# Reading an antibody interface with a bacterial DUF1653 protein

The starting design is an antibody Fv modelled against a bacterial DUF1653 domain-containing protein, which it meets mainly through CDR-H3, CDR-L1 and CDR-L2.

Starting design: VH: EVQLVQSGAEVKKPGESLKISCKGSGYTFTSYAIGWVRQMPGKGLEWMGIINPGSGGTRYSPSFQGQVTISADKSITTAYLQWSSLKASDTAMYYCARPKYSIGTGIFGLWGQGTLVTVSS VL: DIVMTQTPLSSPVTLGQPASISCRSSQSLETAQFDGHLSWLQQRPGQPPRLLIYEDSMRFSGVPDRFSGSGAGTDFTLKISRVEAEDVGVYYCMQDKEFPLTFGGGTKVEIK

Target: MSMKTGLYRHYKGKDYFVFQIAHHSETHEPLVVYRCLYGDYSWWVRPMDMFTESVELAGESIARFRFVRELDEQEIRQYAAPAVGDGALE

In silico complex, binder last:
Amino acid sequence: MSMKTGLYRHYKGKDYFVFQIAHHSETHEPLVVYRCLYGDYSWWVRPMDMFTESVELAGESIARFRFVRELDEQEIRQYAAPAVGDGALE
Amino acid sequence: EVQLVQSGAEVKKPGESLKISCKGSGYTFTSYAIGWVRQMPGKGLEWMGIINPGSGGTRYSPSFQGQVTISADKSITTAYLQWSSLKASDTAMYYCARPKYSIGTGIFGLWGQGTLVTVSS
Amino acid sequence: DIVMTQTPLSSPVTLGQPASISCRSSQSLETAQFDGHLSWLQQRPGQPPRLLIYEDSMRFSGVPDRFSGSGAGTDFTLKISRVEAEDVGVYYCMQDKEFPLTFGGGTKVEIK
């Protein structure tokens, strides 16, 4: 596993919590399990190759998701907490 | 080399069956979907449907549901498009295409060379 | 189904001059994940389609930088900054926000 879990920033400026790398049950491909740290705090998956890809925008190579930092145990508990209504975590 | 290679051109009569193939090579076949696209002579592109070769799961455009069968044989890394009874209106070029991303459904970064199917009495 | 409408149907262009192709979707292609869902394809005469632009504005590997995509929501544009002879062909937009995947009707670029 070459990808760190923790806090990431999408090139459009929104932040995400990368919780774990999972594997697709049929294709066995690695999938990134991550959560929006905004809005409804929904959970998402996408292929690890897509998540870690650099993309070309306006002639520049930029990370699709830039690694910001690892999270400590308390932060992990907070960002993994269930959503409670719109815009909040427990 | 990552590629999709399709079976050769076909000349058929109405009412005959046909199965054309799309062989993927140079990549893990079961990690990527295969989509099928029709192009009637002088016309644009039409998405027909898609298959996940790992599960065998398929999704069809409503326009093609019940008109064709999409299948795959992962042991020989090949997807298929099949008609049980061809019509003259099935005369077209047929492309297979693979998404850029695994488990993606669009962003077709890889295309077969096409299979021309001619159906005439 | 999401209807994709391209204009113009034909774009004759003097060699070395710019070309601009428009694509409009019948509903927004935006999602909460912010990634784009609009691709641009090129089909040269007698060849299969090839991907130029994905996710609205991302240039696919090996595509010359004279091709650029822009737009969001329902309105998208493909630009060729200086048309070369090899750019002759038909250009299609395609959405992958929802099934069925749908293409625009195509825009023919030709040298006048």
């Amino acid at each position: 596993m070459s990808m760190k879990t923790g806090l990431y920033r999408h090139y459009k400026g929104k932040d995400y919590f990368v919780f774990q790398i999972a594997h697709h049950s049929e294709t066995h491909e690695p999938l990134v399990v991550y959560r929006c740290l905004y809005g409804d705090y929904s959970w998402w998956v996408r292929p690890m190759d897509m998540f870690t890809e650099s993309v070309e925008l306006a002639g520049e190579s930029i990370a699709r998701f830039r690694f910001v930092r690892e999270l400590d145990e308390q932060e992990i508990r907070q960002y993994a907490a269930p959503a409670v209504g719109d815009g909040a975590l427990e | 080399e990552v590629q999709l290679v399709q079976s050769g051109a076909e000349v058929k009569k109405p009412g005959e069956s046909l199965k054309i193939s799309c062989k993927g090579s140079g990549y893990t076949f079961t990690s990527y979907a295969i989509g099928w696209v029709r192009q009637m002579p002088g016309k644009g592109l039409e998405w027909m449907g898609i298959i996940n070769p790992g599960s065998g799961g398929t999704r069809y455009s409503p326009s093609f549901q019940g008109q064709v069968t999409i299948s795959a044989d992962k042991s020989i890394t090949t997807a298929y498009l099949q008609w049980s009874s061809l019509k003259a209106s099935d005369t077209a070029m047929y492309y297979c295409a693979r998404p850029k991303y695994s488990i993606g459904t669009g962003i077709f970064g890889l295309w077969g060379q096409g299979t021309l199917v001619t159906v005439s009495s | 189904d999401i209807v994709m409408t391209q204009t113009p149907l034909s774009s004759p262009v003097t060699l070395g001059q710019p070309a601009s192709i428009s694509c409009r979707s019948s509903q927004s292609l935006e999602t909460a994940q912010f990634d784009g869902h609009l691709s641009w394809l090129q089909q040269r005469p007698g060849q299969p389609p090839r991907l130029l632009i994905y996710e609205d504005s991302m240039r696919f590997s090996g595509v010359p930088d004279r091709f650029s995509g822009s737009g969001a929501g329902t309105d998208f544009t493909l630009k060729i900054s200086r048309v070369e002879a090899e750019d002759v062909g038909v250009y299609y937009c395609m959405q992958d926000k929802e099934f069925p995947l749908t293409f625009g009707g195509g825009t023919k670029v030709e040298i006048k």

Numbering is sequential along each chain, and residues without a heavy-chain or light-chain label belong to the target. In CDR-H3, heavy-chain Tyr101 lies against Met50 and Glu53. In CDR-L1, light-chain Gln33 rests on Trp44 while light-chain Asp35 pairs with Arg46 and Arg64. In CDR-L2, light-chain Met58 covers Tyr11, Val55 and Leu57.

All structures and binding outcomes here are computer predictions, ranked by how a model scores the interface, and none is measured. Each step mutates the running best, initially the starting design.

1. What happens with heavy-chain Ile103→Lys / light-chain Ser57→Phe? The isoleucine rests on Pro47, and the serine grazes Glu56 and Leu57. The variant ranks lower than the start, with no reliable pose to inspect. A charged side chain may suit the nonpolar proline ring poorly, though either mutation could be responsible.

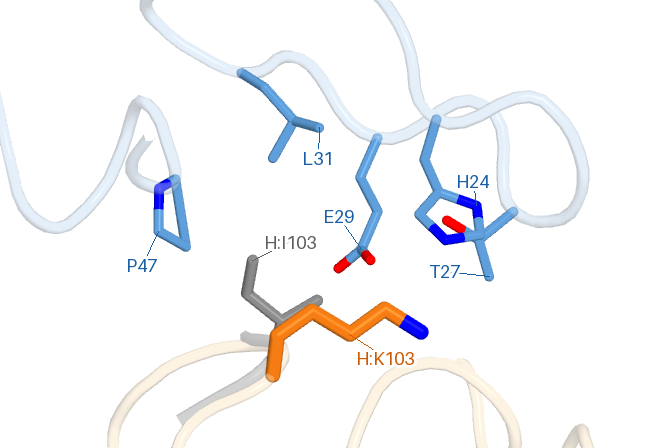
Heavy-chain Ile103→Lys near His24, Glu29 and Pro47, with the old side chain gray, the new one orange and target residues blue. Only one of the repeated predictions is pictured each time, with dashes for its possible hydrogen bonds; some don't hold up in repeat predictions, and the text doesn't count them.

2. How does heavy-chain Lys100→Thr / Ile103→Leu fare? The lysine forms a salt bridge with Glu53, and the isoleucine contacts Pro47. The pair is expected to hurt, and its placement is uncertain. Lost charge or altered branching beside Pro47 could be the cause.

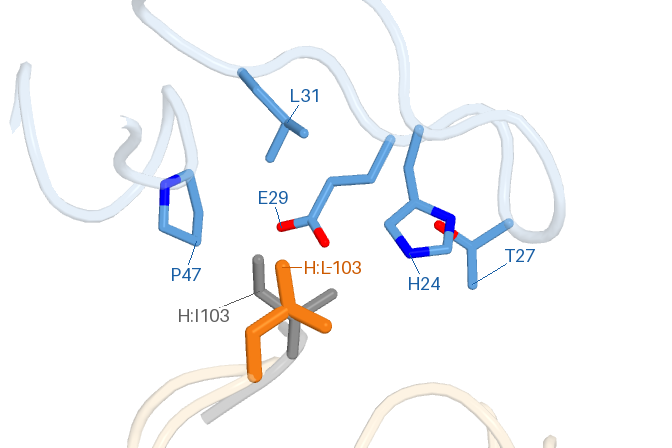
Heavy-chain Ile103→Leu beside Leu31 and Pro47.

3. What about heavy-chain Tyr101→His / light-chain Phe34→Asp? The tyrosine covers Met50 and Glu53 and hydrogen-bonds to Glu53 and Arg64. The phenylalanine lies against Lys12, Lys14 and Tyr38, with a backbone hydrogen bond to Lys12. This step scores below the start. No dependable structure emerges, but both replacements plausibly give up nonpolar contact.

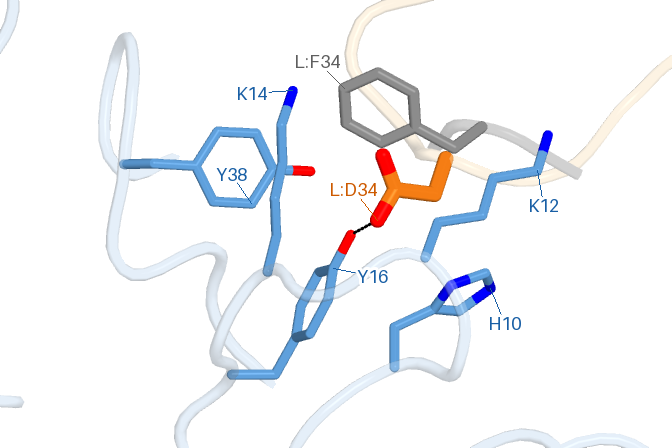
Light-chain Phe34→Asp among Lys12, Lys14 and Tyr38.

4. What follows from heavy-chain Lys100→Asn / light-chain Arg59→Asn? The original residues form salt bridges with Glu53 and Glu56, respectively. The change is predicted to be deleterious, and the pose is unresolved. Short, neutral asparagine cannot replace either ion pair, although the losses need not matter equally.

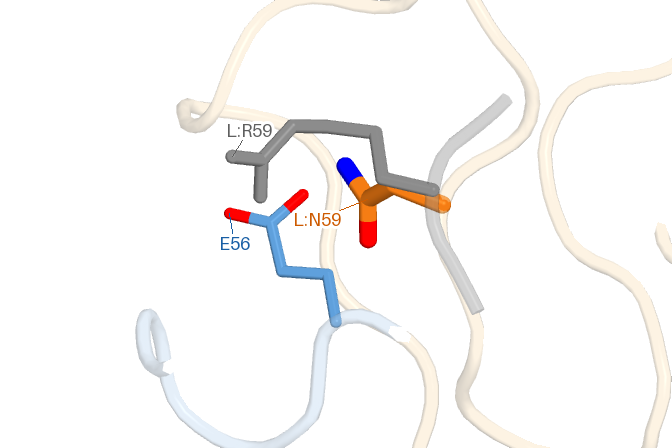
Light-chain Arg59→Asn beside Glu56.

5. Where does heavy-chain Ser102→His / light-chain Asp35→Ile rank? The serine hydrogen-bonds to Glu29, while the aspartate bonds to His10 and pairs with Arg46 and Arg64. The variant is inferior by the score and cannot be placed reliably. A hydrocarbon between those arginines would probably leave their charge poorly balanced.

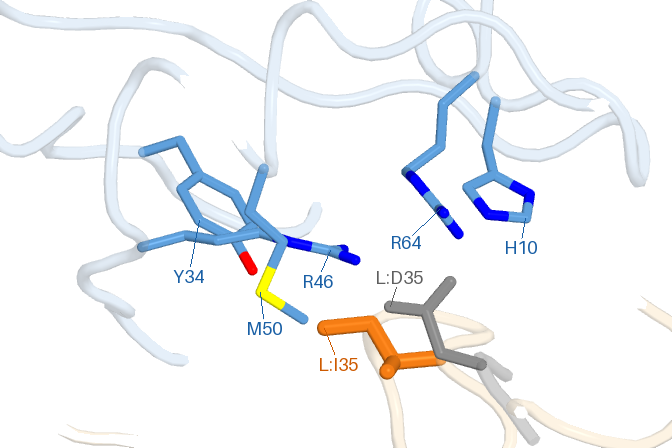
Light-chain Asp35→Ile near His10, Arg46 and Arg64.

6. What does heavy-chain Asn52→Phe / light-chain Glu55→Arg do? The asparagine only brushes Glu26, whereas the glutamate forms a salt bridge with Arg64. The result ranks lower. Its geometry is uncertain, but turning attraction to Arg64 into repulsion is a reasonable explanation.

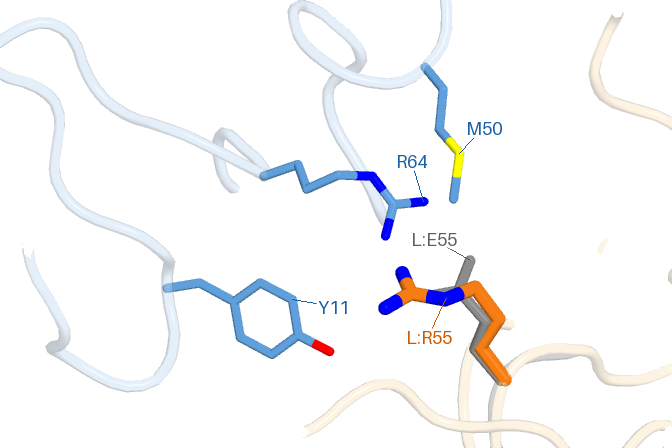
Light-chain Glu55→Arg, overlaid on the earlier design's pose, near Tyr11, Met50 and Arg64.

7. How does heavy-chain Tyr101→Gly / light-chain Tyr54→Pro compare? The first tyrosine engages Met50, Glu53 and Arg64, and the second, a framework residue, skims Glu53, Val55 and Arg64. The pair scores below the start, without a trustworthy pose. Glycine removes the side chain altogether, and proline may distort the approach to CDR-L2.

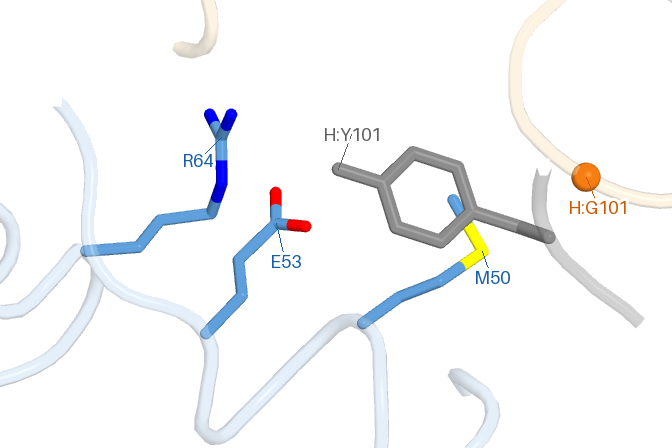
Heavy-chain Tyr101→Gly beside Met50, Glu53 and Arg64.

8. What comes of heavy-chain Asn52→Met / light-chain Asp35→Glu? The asparagine sits at the edge of Glu26, and the aspartate joins His10, Arg46 and Arg64. These mutations are expected to hurt, and the new contacts are unclear. Glutamate keeps the charge, so its extra length may matter, unless the methionine is responsible.

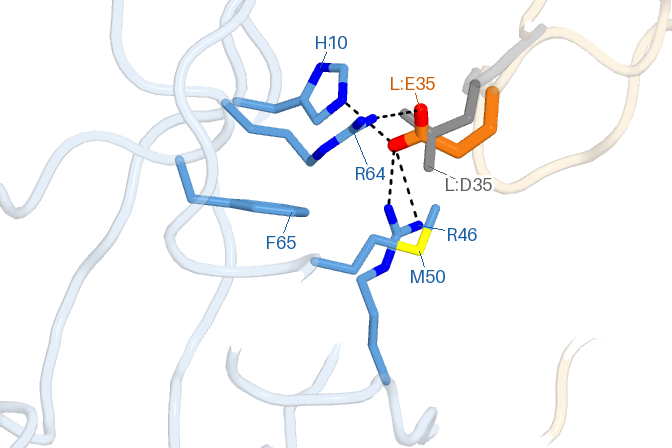
Light-chain Asp35→Glu among His10, Arg46 and Arg64.

9. What is the effect of heavy-chain Ser55→Asn / light-chain Met58→Lys? The serine scarcely reaches Glu26, while the methionine covers Tyr11, Val55 and Leu57. The variant ranks lower and has no convincing placement. Burying lysine's charge against that hydrophobic patch would probably be costly.

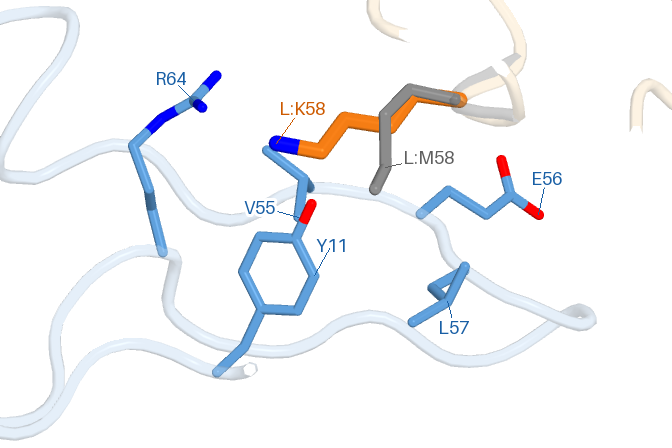
Light-chain Met58→Lys, overlaid on the earlier design's pose, near Tyr11, Val55 and Leu57.

10. How does heavy-chain Tyr101→Val / light-chain Asp35→Tyr turn out? Both original residues contact Arg64, the tyrosine also meeting Met50 and Glu53, and the aspartate His10 and Arg46. The combination is predicted to be deleterious, with the pose left in doubt. Valine lacks a hydrogen-bonding side chain, and a bulky neutral ring may fit the arginine site poorly.

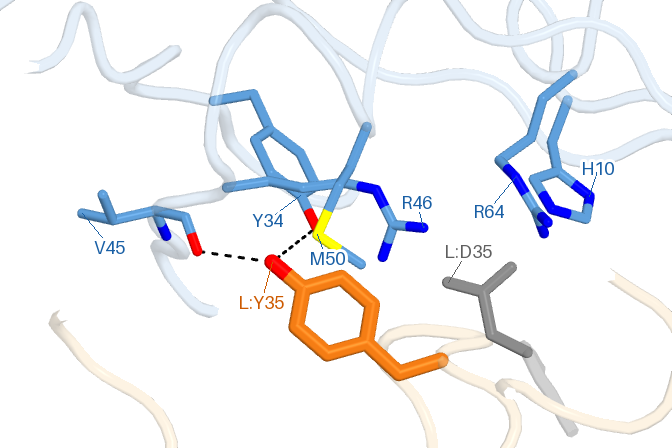
Light-chain Asp35→Tyr near His10, Tyr34, Arg46 and Arg64.

11. What results from heavy-chain Ser31→His / light-chain Asp35→Gln? The serine grazes Thr27, and the aspartate bridges Arg46 and Arg64. This step is inferior by the score and yields no reliable contacts. Glutamine is polar but neutral, which hints that polarity alone does not satisfy the arginines.

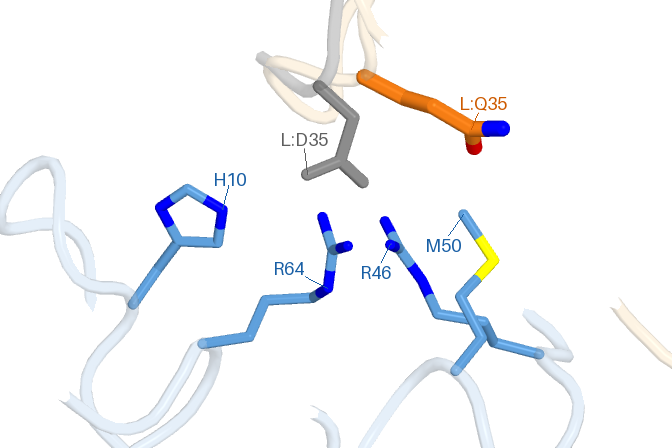
Light-chain Asp35→Gln beside His10, Arg46 and Arg64.

12. Where does heavy-chain Ser31→Leu / light-chain Tyr54→Arg land? The serine lightly touches Thr27, as the tyrosine does Glu53, Val55 and Arg64. The pair is predicted to be roughly neutral, so the start remains the running best. Leucine settles against Thr27, and arginine pairs with Glu53 but approaches the positive Arg64. Attraction and repulsion may cancel.

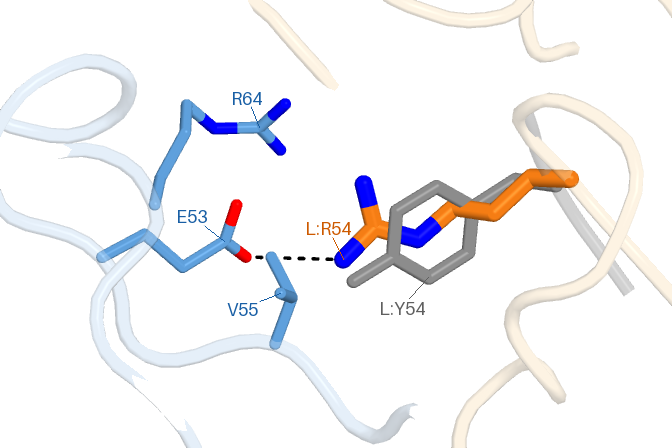
Light-chain Tyr54→Arg near Glu53, Val55 and Arg64.

13. What happens with heavy-chain Ser102→Arg / light-chain Gln33→Leu / light-chain Met58→Leu? The serine hydrogen-bonds to Glu29, the glutamine bonds to Tyr34 and rests on Trp44, and the methionine covers Tyr11, Val55 and Leu57. The variant scores far above the start and becomes the running best. The new arginine forms salt bridges with Glu29 and Asp49. Light-chain Leu33 lies against Tyr34 and Trp44 with a backbone hydrogen bond to Tyr16, and light-chain Leu58 keeps the methionine's partners. Elsewhere, light-chain Glu55 gains a hydrogen bond to Tyr11, light-chain Asp56 a salt bridge with Lys12, and light-chain Arg59 a backbone-to-backbone bond with Glu56. Heavy-chain Lys100 loses its salt bridge and light-chain Phe34 its bond to Lys12. Better charge pairing and nonpolar fit probably contribute, but no single mutation can take the credit.

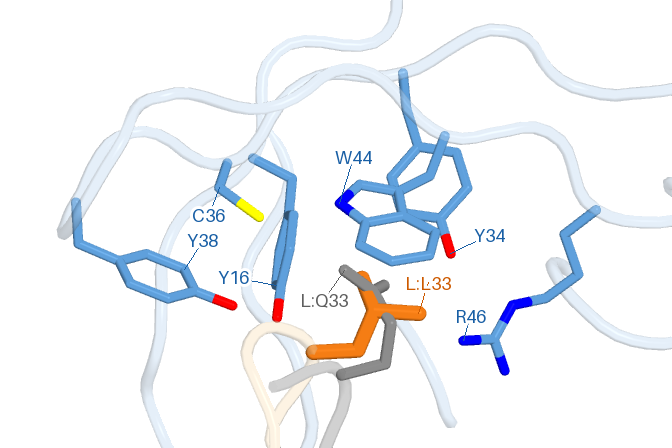
Light-chain Gln33→Leu among Tyr16, Tyr34 and Trp44.

14. How does light-chain Phe34→Pro / Ser57→Val fare? The phenylalanine now lies against Lys14 and Tyr38, while the serine only skims Glu56 and Leu57. The pair is expected to help and is carried forward. Proline nestles against His10, Lys12 and Tyr16 and restores the backbone bond to Lys12, although light-chain Leu33 loses its bond to Tyr16. Valine meets Leu57. A stiffer CDR-L1, wider hydrophobic contact or both may explain the gain.

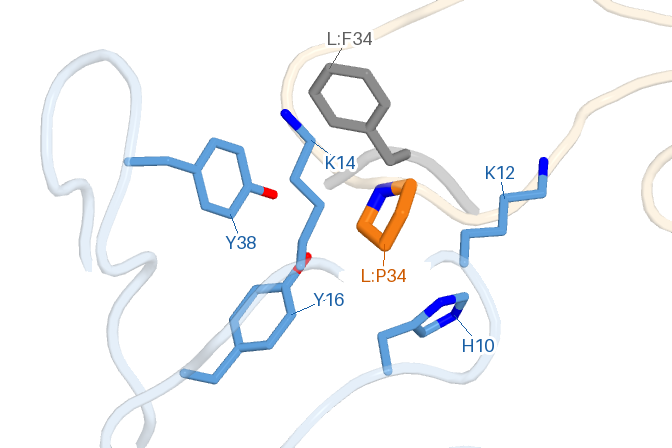
Light-chain Phe34→Pro near His10, Lys12, Lys14, Tyr16 and Tyr38.

15. What about heavy-chain Arg102→Tyr / heavy-chain Ile103→Leu / light-chain Leu58→Asn? The arginine pairs with Glu29 and Asp49, the isoleucine rests on Pro47, and the leucine covers Tyr11, Val55 and Leu57. This step ranks lower than the running best. Tyrosine spreads across His24, Thr27, Glu29, Leu31 and Pro47 and hydrogen-bonds to Thr27, but the salt bridges disappear. Heavy-chain Leu103 merely brushes Leu31, light-chain Asn58 retains only Val55, and light-chain Asp35 loses its bond to His10. The ring's broad contact apparently cannot repay those losses.

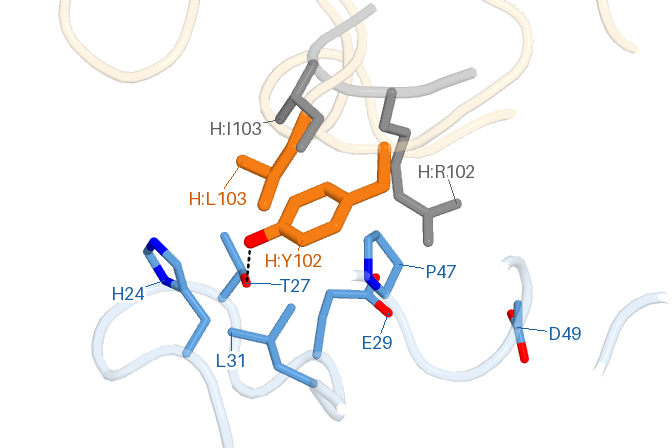
Heavy-chain Arg102→Tyr / Ile103→Leu near Thr27, Glu29, Leu31, Pro47 and Asp49.

16. What follows from heavy-chain Tyr101→Trp / light-chain Glu55→Ile / light-chain Val57→Gly? The tyrosine engages Met50, Glu53 and Arg64, the glutamate pairs with Arg64, and the valine touches Leu57. The variant scores far below the running best, and no credible pose remains. Stripping polar partners from Arg64 may be costly, perhaps compounded by tryptophan's bulk and glycine's missing side chain.

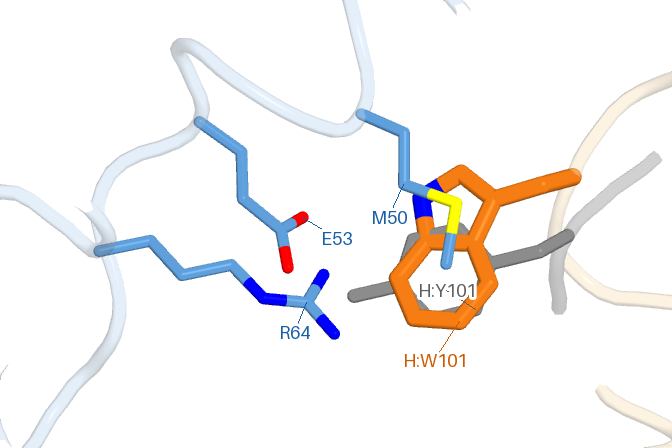
Heavy-chain Tyr101→Trp beside Met50, Glu53 and Arg64.

17. How does heavy-chain Tyr101→Phe / light-chain Leu33→Tyr / light-chain Pro34→Glu compare? The original tyrosine hydrogen-bonds to Glu53 and Arg64, the leucine rests on Trp44, and the proline meets His10, Lys12 and Tyr16. The result is inferior by the score and is set aside. Phenylalanine still covers Met50 and Glu53 but loses the hydrogen bonds. Light-chain Tyr33 keeps Trp44 and adds a backbone bond to Tyr16. Light-chain Glu34 lies against His10, Lys12 and Lys14, trading the bond to Lys12 for bonds to Tyr16 and the Lys14 backbone. Losing the heavy-chain hydroxyl or proline's rigidity may outweigh these additions.

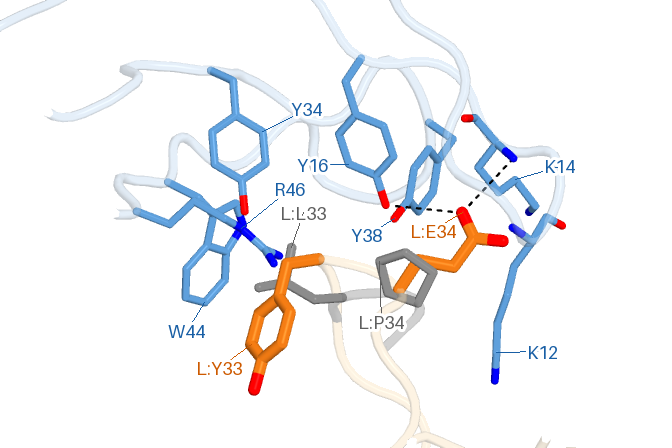
Light-chain Leu33→Tyr / Pro34→Glu near Lys12, Lys14, Tyr16 and Trp44.

18. What does heavy-chain Ile103→Phe / light-chain Ala32→Ile do? The original isoleucine contacts Pro47, and the alanine makes a backbone hydrogen bond to Tyr38. The pair is predicted to be beneficial and is kept. Phenylalanine reaches His24 and Glu29 as well as Pro47, while light-chain Ile32 preserves the backbone bond and leans against Tyr38 and Trp44. Both larger side chains seem to fill available space, though their contributions cannot be separated.

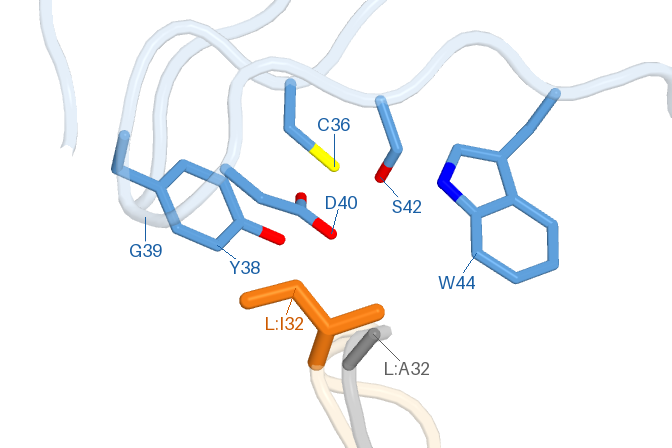
Light-chain Ala32→Ile beside Tyr38 and Trp44.

The best design overall combines steps 13, 14 and 18, carrying heavy-chain Ser102→Arg / Ile103→Phe and light-chain Ala32→Ile / Gln33→Leu / Phe34→Pro / Ser57→Val / Met58→Leu. It ranks far higher than the start, and its interface is predicted with confidence.

Final design: VH: EVQLVQSGAEVKKPGESLKISCKGSGYTFTSYAIGWVRQMPGKGLEWMGIINPGSGGTRYSPSFQGQVTISADKSITTAYLQWSSLKASDTAMYYCARPKYRFGTGIFGLWGQGTLVTVSS VL: DIVMTQTPLSSPVTLGQPASISCRSSQSLETILPDGHLSWLQQRPGQPPRLLIYEDVLRFSGVPDRFSGSGAGTDFTLKISRVEAEDVGVYYCMQDKEFPLTFGGGTKVEIK

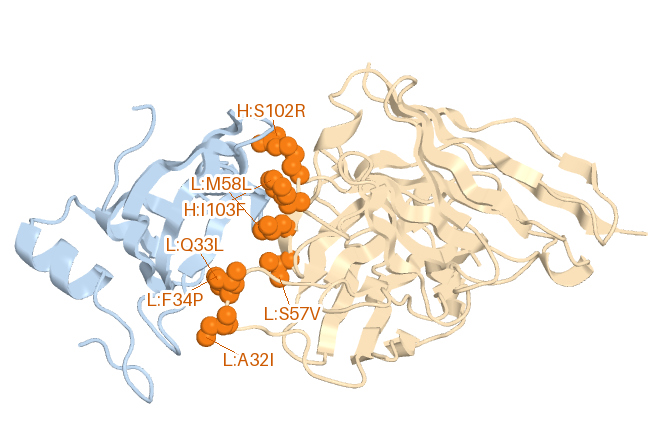
The whole final complex, with the target pale blue, the binder pale orange and side chains that differ from the start as orange spheres.

What does this target want from a binder? In CDR-H3, the predictions favor heavy-chain Tyr101, whose ring covers Met50 and which hydrogen-bonds to Glu53 and Arg64. Beside it they favor a long positive side chain, heavy-chain Arg102, for Glu29 and Asp49, and an aromatic one, heavy-chain Phe103, over His24 and Pro47.

In CDR-L1, they favor aliphatic light-chain Ile32 and Leu33 around Tyr38 and Trp44, compact light-chain Pro34 against His10, Lys12 and Tyr16, and short, acidic light-chain Asp35 between Arg46 and Arg64. In CDR-L2, they favor nonpolar light-chain Val57 and Leu58 on the patch formed by Tyr11, Val55 and Leu57, flanked by light-chain Glu55 pairing with Arg64 and light-chain Arg59 with Glu56.

Because every step changes several residues, these preferences remain inferences. Still, every variant that replaces heavy-chain Tyr101 or light-chain Asp35 ranks lower, even with a close chemical relative. The predictions also argue against lysine or leucine at heavy-chain position 103, acids at light-chain position 34, charged or strongly polar side chains at light-chain position 58, and depriving Arg64 of its acidic partners.